# Fitting a minibinder to a Streptosporangium cyclase-domain protein

The site posed a problem of mixed chemistry. Nonpolar side chains on its helices lay beside charged residues, a strand and a loop, so a binder had to cover greasy surface while accommodating polar groups that would otherwise bond to water. The target was an adenylate/guanylate cyclase domain-containing protein from Streptosporangium, possibly just one domain of it, and the binder was a 91-residue minibinder.

All structures, and every verdict of stronger, weaker or unchanged binding, were computed rather than measured.

Target sequence: MTTHSPAPRSATRHTPLDADEMARSELAFSPLVTEHLLASGRFRVTAETPDMVELFQRVARRVGDTLGRPVVSYANGRDIVIAFPSI

Starting binder: SKFKIDLEKVAKDEEEFKKIIEKIKSKEDAIELLESIIEDVEKKLDEKKKKRLLKPLKSVLEFTKDTPGALKIMINVLKTIAEAVIQLFRQ

Structure prediction before any mutation:
């Protein structure tokens, strides 16, 4: 007797954030990213799913708006880096 | 508990932290680790750094407690939180 369990899918998509969770996440993480930027100019996080990429892009925009300073986000391998731009 | 950390010790050898992160299997594990980080920040950083970090860290803790899908986000974010806090211990 063999089990017929489906092959394990990657866990990357079984609990995506809904729109309210995305908005709450953006608000929750923005102060943390702000403090990291002010302390070191940079915040790096692994973002392996499209909703996590979207989240941290939204956070970067919000933090830049809150600070009144340019803030960029860009991919670096599997990471998203949020940073003050180099001059 | 298995998710209590000493950030001063981790600042000298980050391999212990990487092993702790690999053990996280549930949202409750992530909450326990984040609470341990907050405790070290409260007890060990100067008042200026402590005051700047506690509100953001507690906000993330509340989000994690309130959000069923938070585990994957928190595994990634906890790595970054700890690295940043560790840099403050190294100053």
């Amino acid at each position: 007797m063999t089990t017929h369990s489906p092959a394990p899918r990657s866990a990357t998509r079984h609990t995506p954030l809904d729109a309210d969770e995305m908005a709450r996440s953006e608000l929750a993480f923005s102060p943390l990213v702000t403090e990291h930027l002010l302390a070191s100019g940079r915040f790096r996080v692994t973002a392996e799913t499209p909703d996590m990429v979207e989240l941290f892009q939204r956070v970067a925009r919000r933090v830049g708006d809150t600070l009144g300073r340019p803030v960029v986000s860009y991919a670096n391998g599997r990471d998203i880096v949020i940073a003050f731009p180099s001059i | 508990s298995k998710f209590k950390i000493d950030l001063e010790k981790v600042a000298k050898d980050e391999e212990e932290f990487k092993k702790i992160i690999e053990k996280i299997k549930s949202k409750e594990d992530a909450i326990e680790l984040l609470e341990s980080i907050i405790e070290d920040v409260e007890k060990k950083l100067d008042e200026k750094k402590k005051k700047r970090l506690l509100k953001p860290l507690k906000s993330v803790l509340e989000f994690t407690k309130d959000t069923p899908g938070a585990l994957k986000i928190m595994i990634n974010v906890l790595k970054t939180i700890a690295e940043a806090v560790i840099q403050l211990f190294r100053q």

The binder met the target through helices 4 and 5 and the loop between them. Each mutant was made from, and compared with, the best design so far, called the parent sequence. Swaps always refer to binder residues.

## 1. Mutant F63E + P68H

Binder F63, on helix 4, rested against target R24, S25, A28 and F29, while P68 in the following loop only grazed target E21. Relative to the parent sequence, F63E + P68H was predicted to bind far worse and was dropped. The mutant could not be placed reliably on the target. Putting a charge where a ring had covered nonpolar surface was a plausible cause, although the two swaps were not separated here.

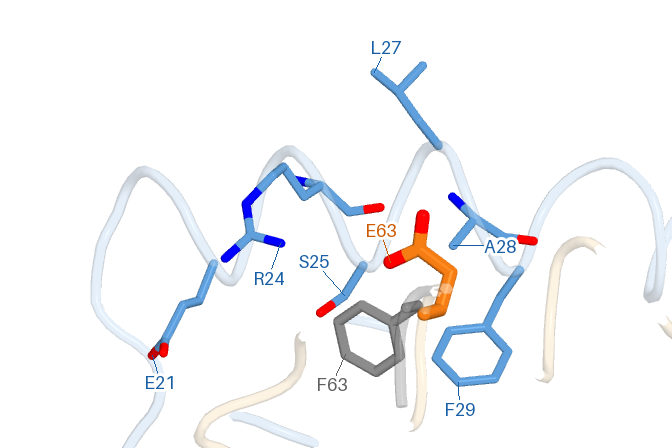
F63E laid onto the parent's pose near target R24, S25, A28 and F29, with the old side chain gray, the new one orange and target residues blue. These views use one predicted model apiece and draw its polar contacts as dashes; the discussion ignores those that don't recur across predictions.

## 2. Mutant K72D

On binder helix 5, K72 formed a salt bridge with target E48 and touched M52. When the binder took on K72D, the computed result was essentially no change in binding, and the parent sequence stayed. The aspartate lay against target R13 and H14 and hydrogen-bonded to the backbone of H14 and T15. These loop contacts may have offset the lost salt bridge.

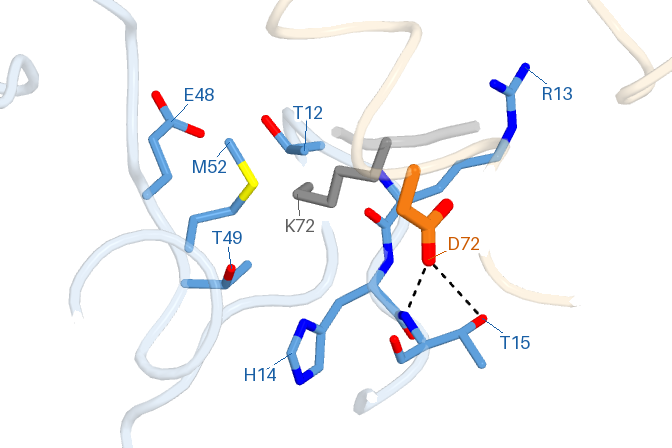
K72D with target R13, H14, T15, E48 and M52.

## 3. Mutant F63D

This swap replaced only binder F63, the ring lying across target R24, S25, A28 and F29. The F63D change seemed to hurt predicted binding severely and was discarded. No dependable binding geometry emerged. Aspartate is short and costly to remove from water, so it was probably a poor cover for target A28 and F29, as glutamate may have been in mutant 1.

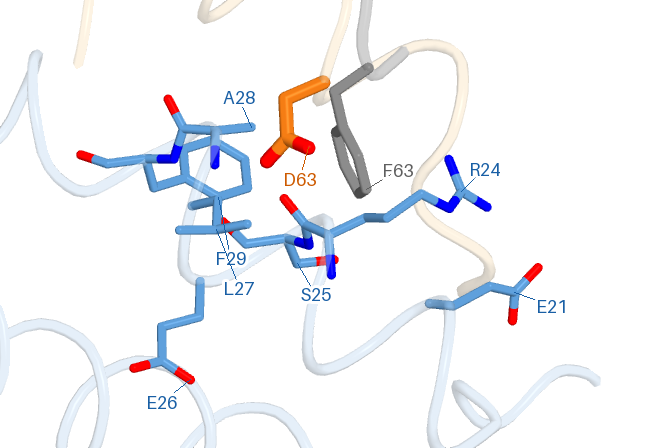
F63D overlaid on the parent's pose beside target R24, S25, A28 and F29.

## 4. Mutant N76F

Binder N76, on helix 5, hydrogen-bonded to the backbone of target strand residue T46 and contacted both T46 and M52. Introduced into this binder, N76F was a setback for modelled binding and was not kept. Its placement on the target was uncertain. A phenylalanine side chain cannot make that hydrogen bond, and its ring may also have crowded the strand.

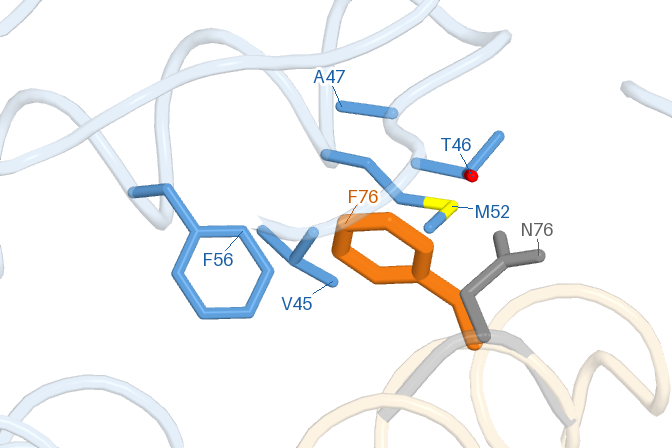
N76F superimposed on the parent's pose near target V45, T46, M52 and F56.

## 5. Mutant N76S

The same binder asparagine, with its bond to the target T46 backbone and its contact with M52, next became serine. With N76S in place, the binder was predicted to bind far better, and this became the parent sequence. Serine kept the backbone hydrogen bond but gave up the packing. A smaller polar group may have fitted more easily against the strand, though the contacts alone did not explain so large a gain.

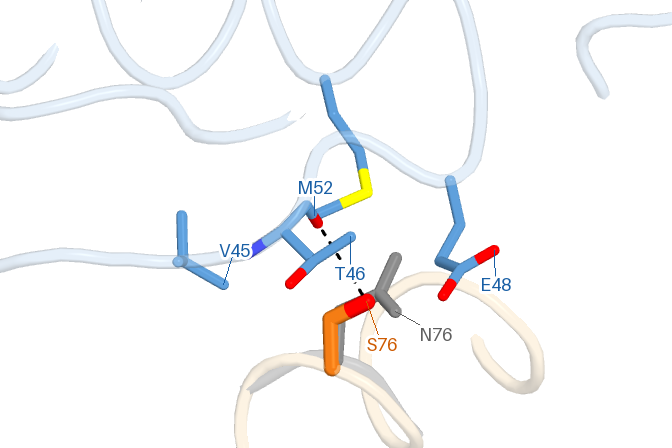
N76S beside target V45, T46, E48 and M52.

## 6. Mutant P56R

Binder P56, on helix 4, sat against target P31 and L32. Compared with the parent sequence, P56R was expected to bind much more weakly and was set aside. Arginine still touched target P31 and gained a salt bridge with E35, but left L32. Binder V60 also lost target L32, and binder S59 lost its hydrogen bond to the target A28 backbone. The new charge pair apparently could not repay a looser fit along the helix.

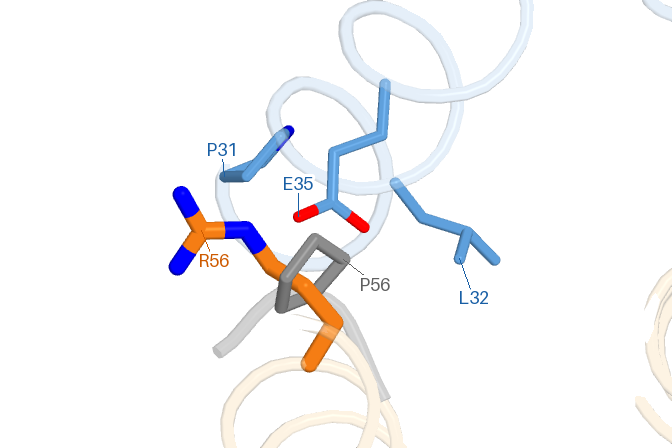
P56R with target P31, L32 and E35.

## 7. Mutant F63W + K72D

In the current parent sequence, binder F63 covered target S25, A28 and F29, and binder K72 touched target T49. Taking on F63W + K72D brought an improvement in predicted binding, and both swaps were carried forward.

Tryptophan preserved the ring's contacts and added a hydrogen bond to target S25. Binder D72 lay against target R13 and H14, bonding backbone to backbone with R13. Elsewhere, binder T67 lost contact with target E21, and binder M74 with target F29. The earlier neutral result for K72D pointed toward tryptophan as the source of the gain, but that test used a different parent sequence, so the credit remained uncertain.

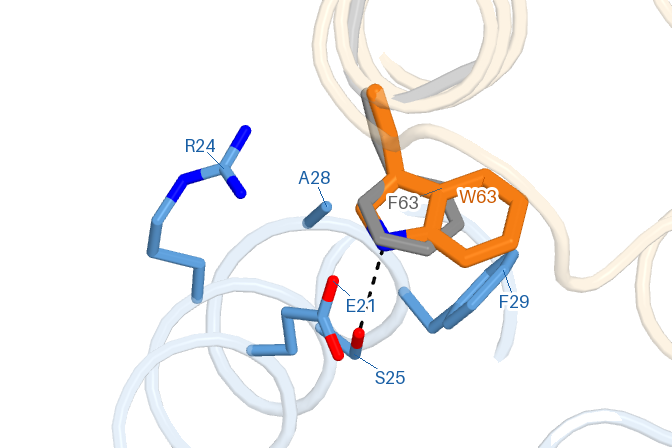
F63W against target S25, A28 and F29.

## 8. Mutant S59Y + I73T

Binder S59, on helix 4, hydrogen-bonded to the target A28 backbone, while I73, on binder helix 5, nestled among target L17, F29, M52 and L55. The S59Y + I73T change appeared to do great harm to computed binding and was rejected. The binder shifted on the target, with tyrosine against A28 and P31 and the threonine residue hydrogen-bonding to T46 and E48. Losing either the nonpolar cluster or the serine's bond could have been responsible.

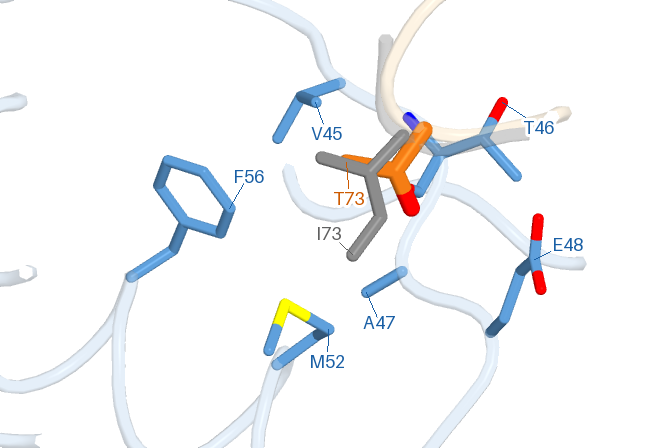
I73T near target T46, E48 and M52, with the old binder laid onto the new pose.

## 9. Mutant G69M + D72G

Binder loop residue G69 just brushed target T15, and binder D72 held target R13 and H14. Together, G69M + D72G were a major setback for predicted binding, and neither was retained. The model gave no trustworthy arrangement of the complex. Glycine may have loosened helix 5, or methionine may have fitted the loop badly, but no contacts were available to decide.

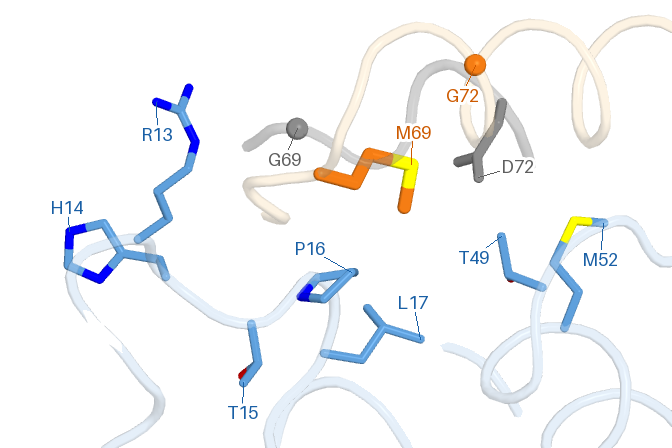
G69M + D72G near target R13, H14, T15, P16 and L17.

## 10. Mutant I73S

Binder I73 was now changed alone, from its seat among target L17, F29, M52 and L55. With I73S in place, the binder was modelled as binding far worse, so isoleucine stayed. Of those partners, serine reached only M52. Binder S59 traded its hydrogen bond to target A28 for simple contact, and binder T80 exchanged target H36 for V45. A small polar side chain probably left the hydrophobic cluster underfilled, which may also have contributed in mutant 8.

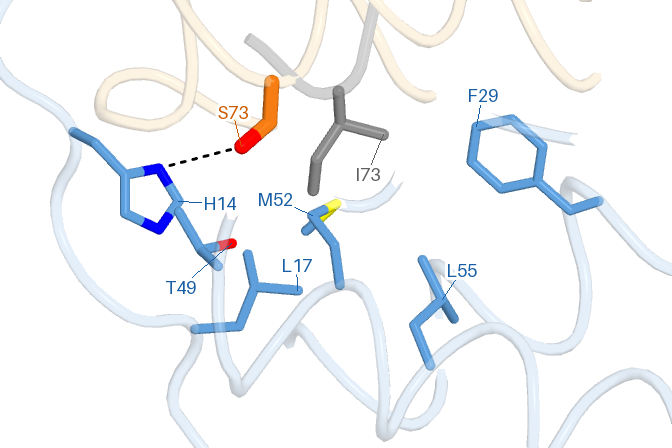
I73S among target L17, F29, M52 and L55.

## 11. Mutant L53W

Binder L53, on helix 4, made only glancing contact with target E35. Relative to the parent sequence, L53W was predicted to bind better and was adopted. Tryptophan lay against both E35 and H36 of the target. Its broad ring likely covered helical surface that leucine had been too small to reach.

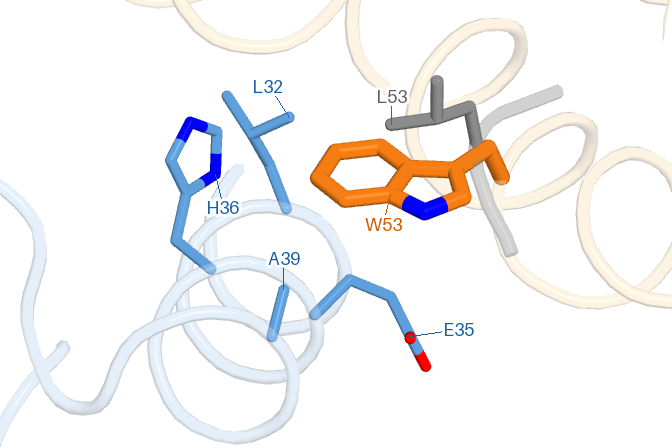
L53W with target L32, E35, H36 and A39.

## 12. Mutant K18I + G69K

Binder K18, on helix 2, had no lasting contact with the target, while the backbone of binder G69 now hydrogen-bonded to target T15. Once the binder took on K18I + G69K, the result was better computed binding, and both swaps entered the parent sequence.

The new lysine stretched along target T15, L17 and E21, forming a hydrogen bond to the P16 backbone and a salt bridge with E21. Binder I18 remained outside the interface. That made G69K the likelier contributor, although an effect of K18I on the binder's own fold was not excluded.

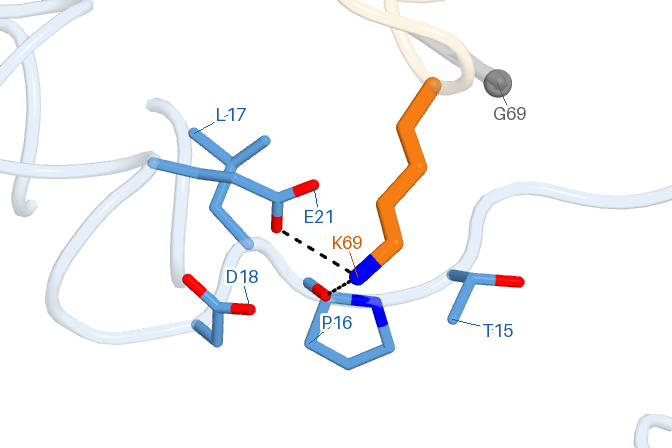
G69K alongside target T15, P16, L17 and E21.

## 13. Mutant P56W + I73W

Binder P56 fitted against target P31, L32 and E35, and binder I73 against target L17, F29 and M52. The P56W + I73W change seemed to hurt greatly in the predictions and was abandoned. No convincing bound position was found. One or both sites may have lacked room for tryptophan, however well its nonpolar character matched the surroundings.

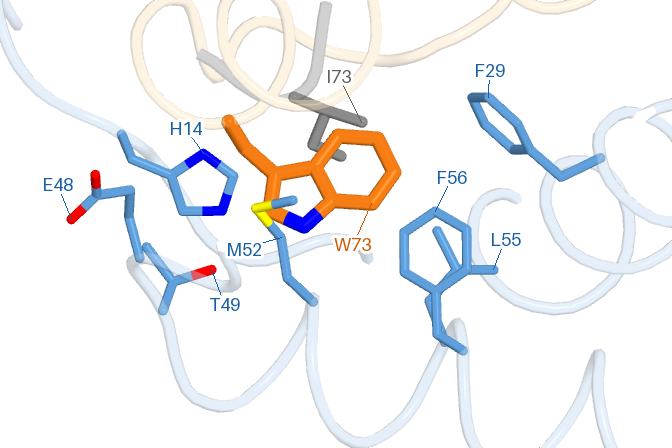
I73W placed on the parent's pose near target F29, M52, L55 and F56.

## 14. Mutant V77A

Binder V77, on helix 5, leaned on target F29. Introduced here, V77A was a setback for expected binding, and valine was retained. Alanine still touched F29, so a change of partners did not explain the loss. With less side chain to offer, it presumably covered the ring less completely.

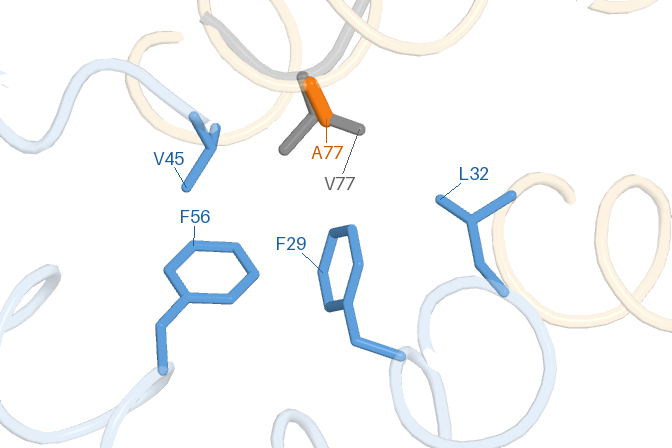
V77A with target F29, L32, V45 and F56.

## 15. Mutant V60S + A84Y

V60, on binder helix 4, contacted target F29 and L32, while A84, on binder helix 5, met target H36. Carrying V60S + A84Y, the binder was predicted to bind far worse, and the pair was dropped. Serine scarcely reached the valine's partners, and tyrosine found no partner beyond H36. Binder T80 lost target H36, while binder M74 regained target F29. Thinner nonpolar packing, crowding at the histidine, or both could have caused the decline.

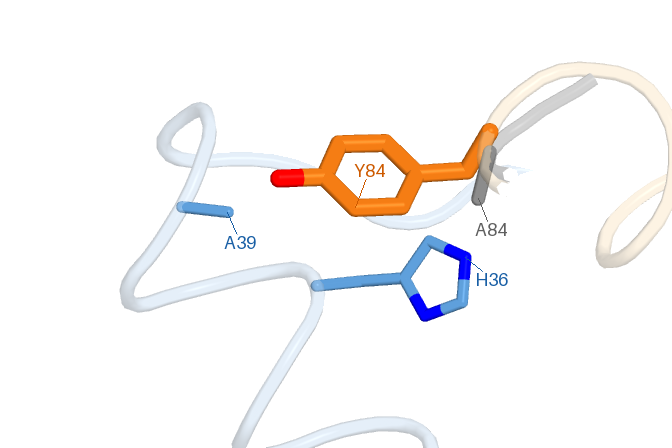
A84Y beside target H36 and A39.

## 16. Mutant R52H

Binder R52, on helix 4, formed a salt bridge with target E35. Against the parent sequence, R52H was computed to bind about the same and was not adopted. Histidine touched E35 and hydrogen-bonded to it, suggesting that a polar partner could serve here about as well as a full positive charge.

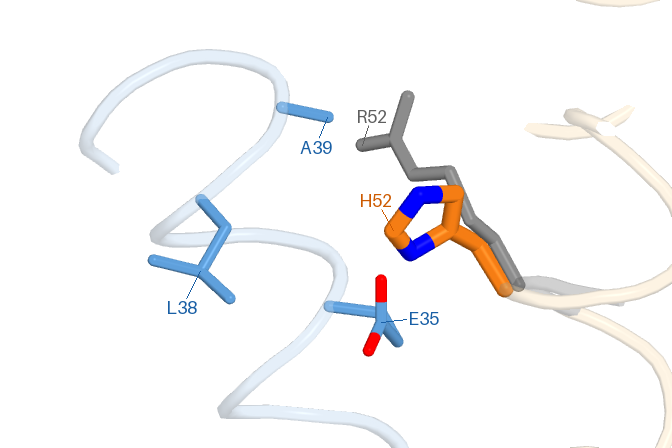
R52H with target E35, L38 and A39.

## 17. Mutant S59E + S76N

Binder S59 and S76 hydrogen-bonded to the target backbone at A28 and T46, respectively. Taking on S59E + S76N left predicted binding roughly unchanged, and the parent sequence stood. Both bonds disappeared: glutamate only skimmed target L27, A28 and P31, and asparagine simply rested on T46. Binder M74 regained target F29.

The contacts did not explain why undoing N76S cost so little. The swaps adopted since then may have reduced the need for that serine, or S59E may have compensated.

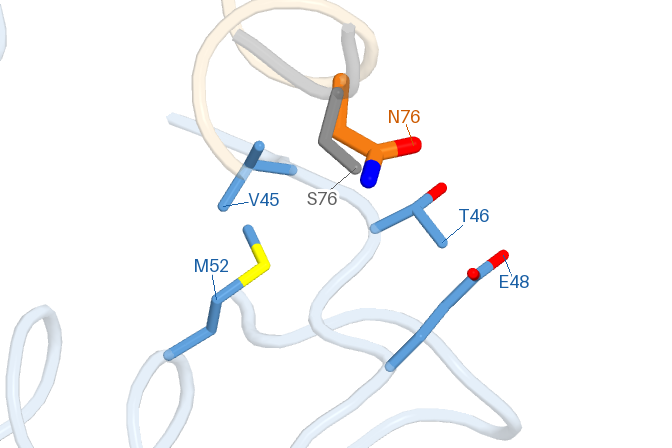
S76N near target V45, T46, E48 and M52.

## The resulting binder

The best design was mutant 12, which carried K18I + L53W + F63W + G69K + K72D + N76S. It was predicted to bind far better than the starting binder, and its interface was modelled with confidence.

Final binder: SKFKIDLEKVAKDEEEFIKIIEKIKSKEDAIELLESIIEDVEKKLDEKKKKRWLKPLKSVLEWTKDTPKALDIMISVLKTIAEAVIQLFRQ

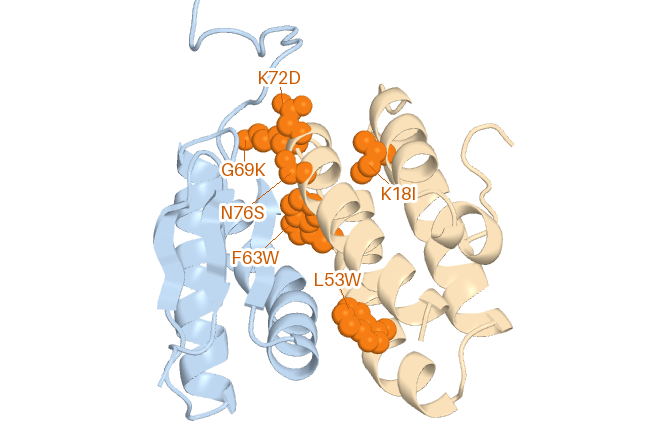
The whole final complex, with the target pale blue, the binder pale orange and side chains that differ from the start as orange spheres.

## What this target wanted from a binder

The predictions favored a closely fitted nonpolar core around target F29 and L32. On the binder, that meant an aromatic ring at 63, isoleucine at 73, valine at 77 and compact proline at 56. Binder V60 and I81 completed this surface, although the former was changed only in a pair and the latter never. Extra bulk was favored at the edge, where binder W53 covered target E35 and H36.

Around the core, the favored design paired polar groups with the target backbone: binder S59 with A28, D72 with H14, S76 with T46 and T80 with R44. Serine at 76 brought a large early gain but appeared less essential later. Binder K69, R52 and E83 formed salt bridges with target E21, E35 and R44, respectively, though histidine served about as well at 52 and position 83 went untested.

The predictions argued against an acid at binder position 63, a small polar residue at 73, alanine at 77, phenylalanine at 76 and arginine at 56, as well as tryptophans at 56 and 73 together. Overall, they favored new polar contacts that left the nonpolar core well filled.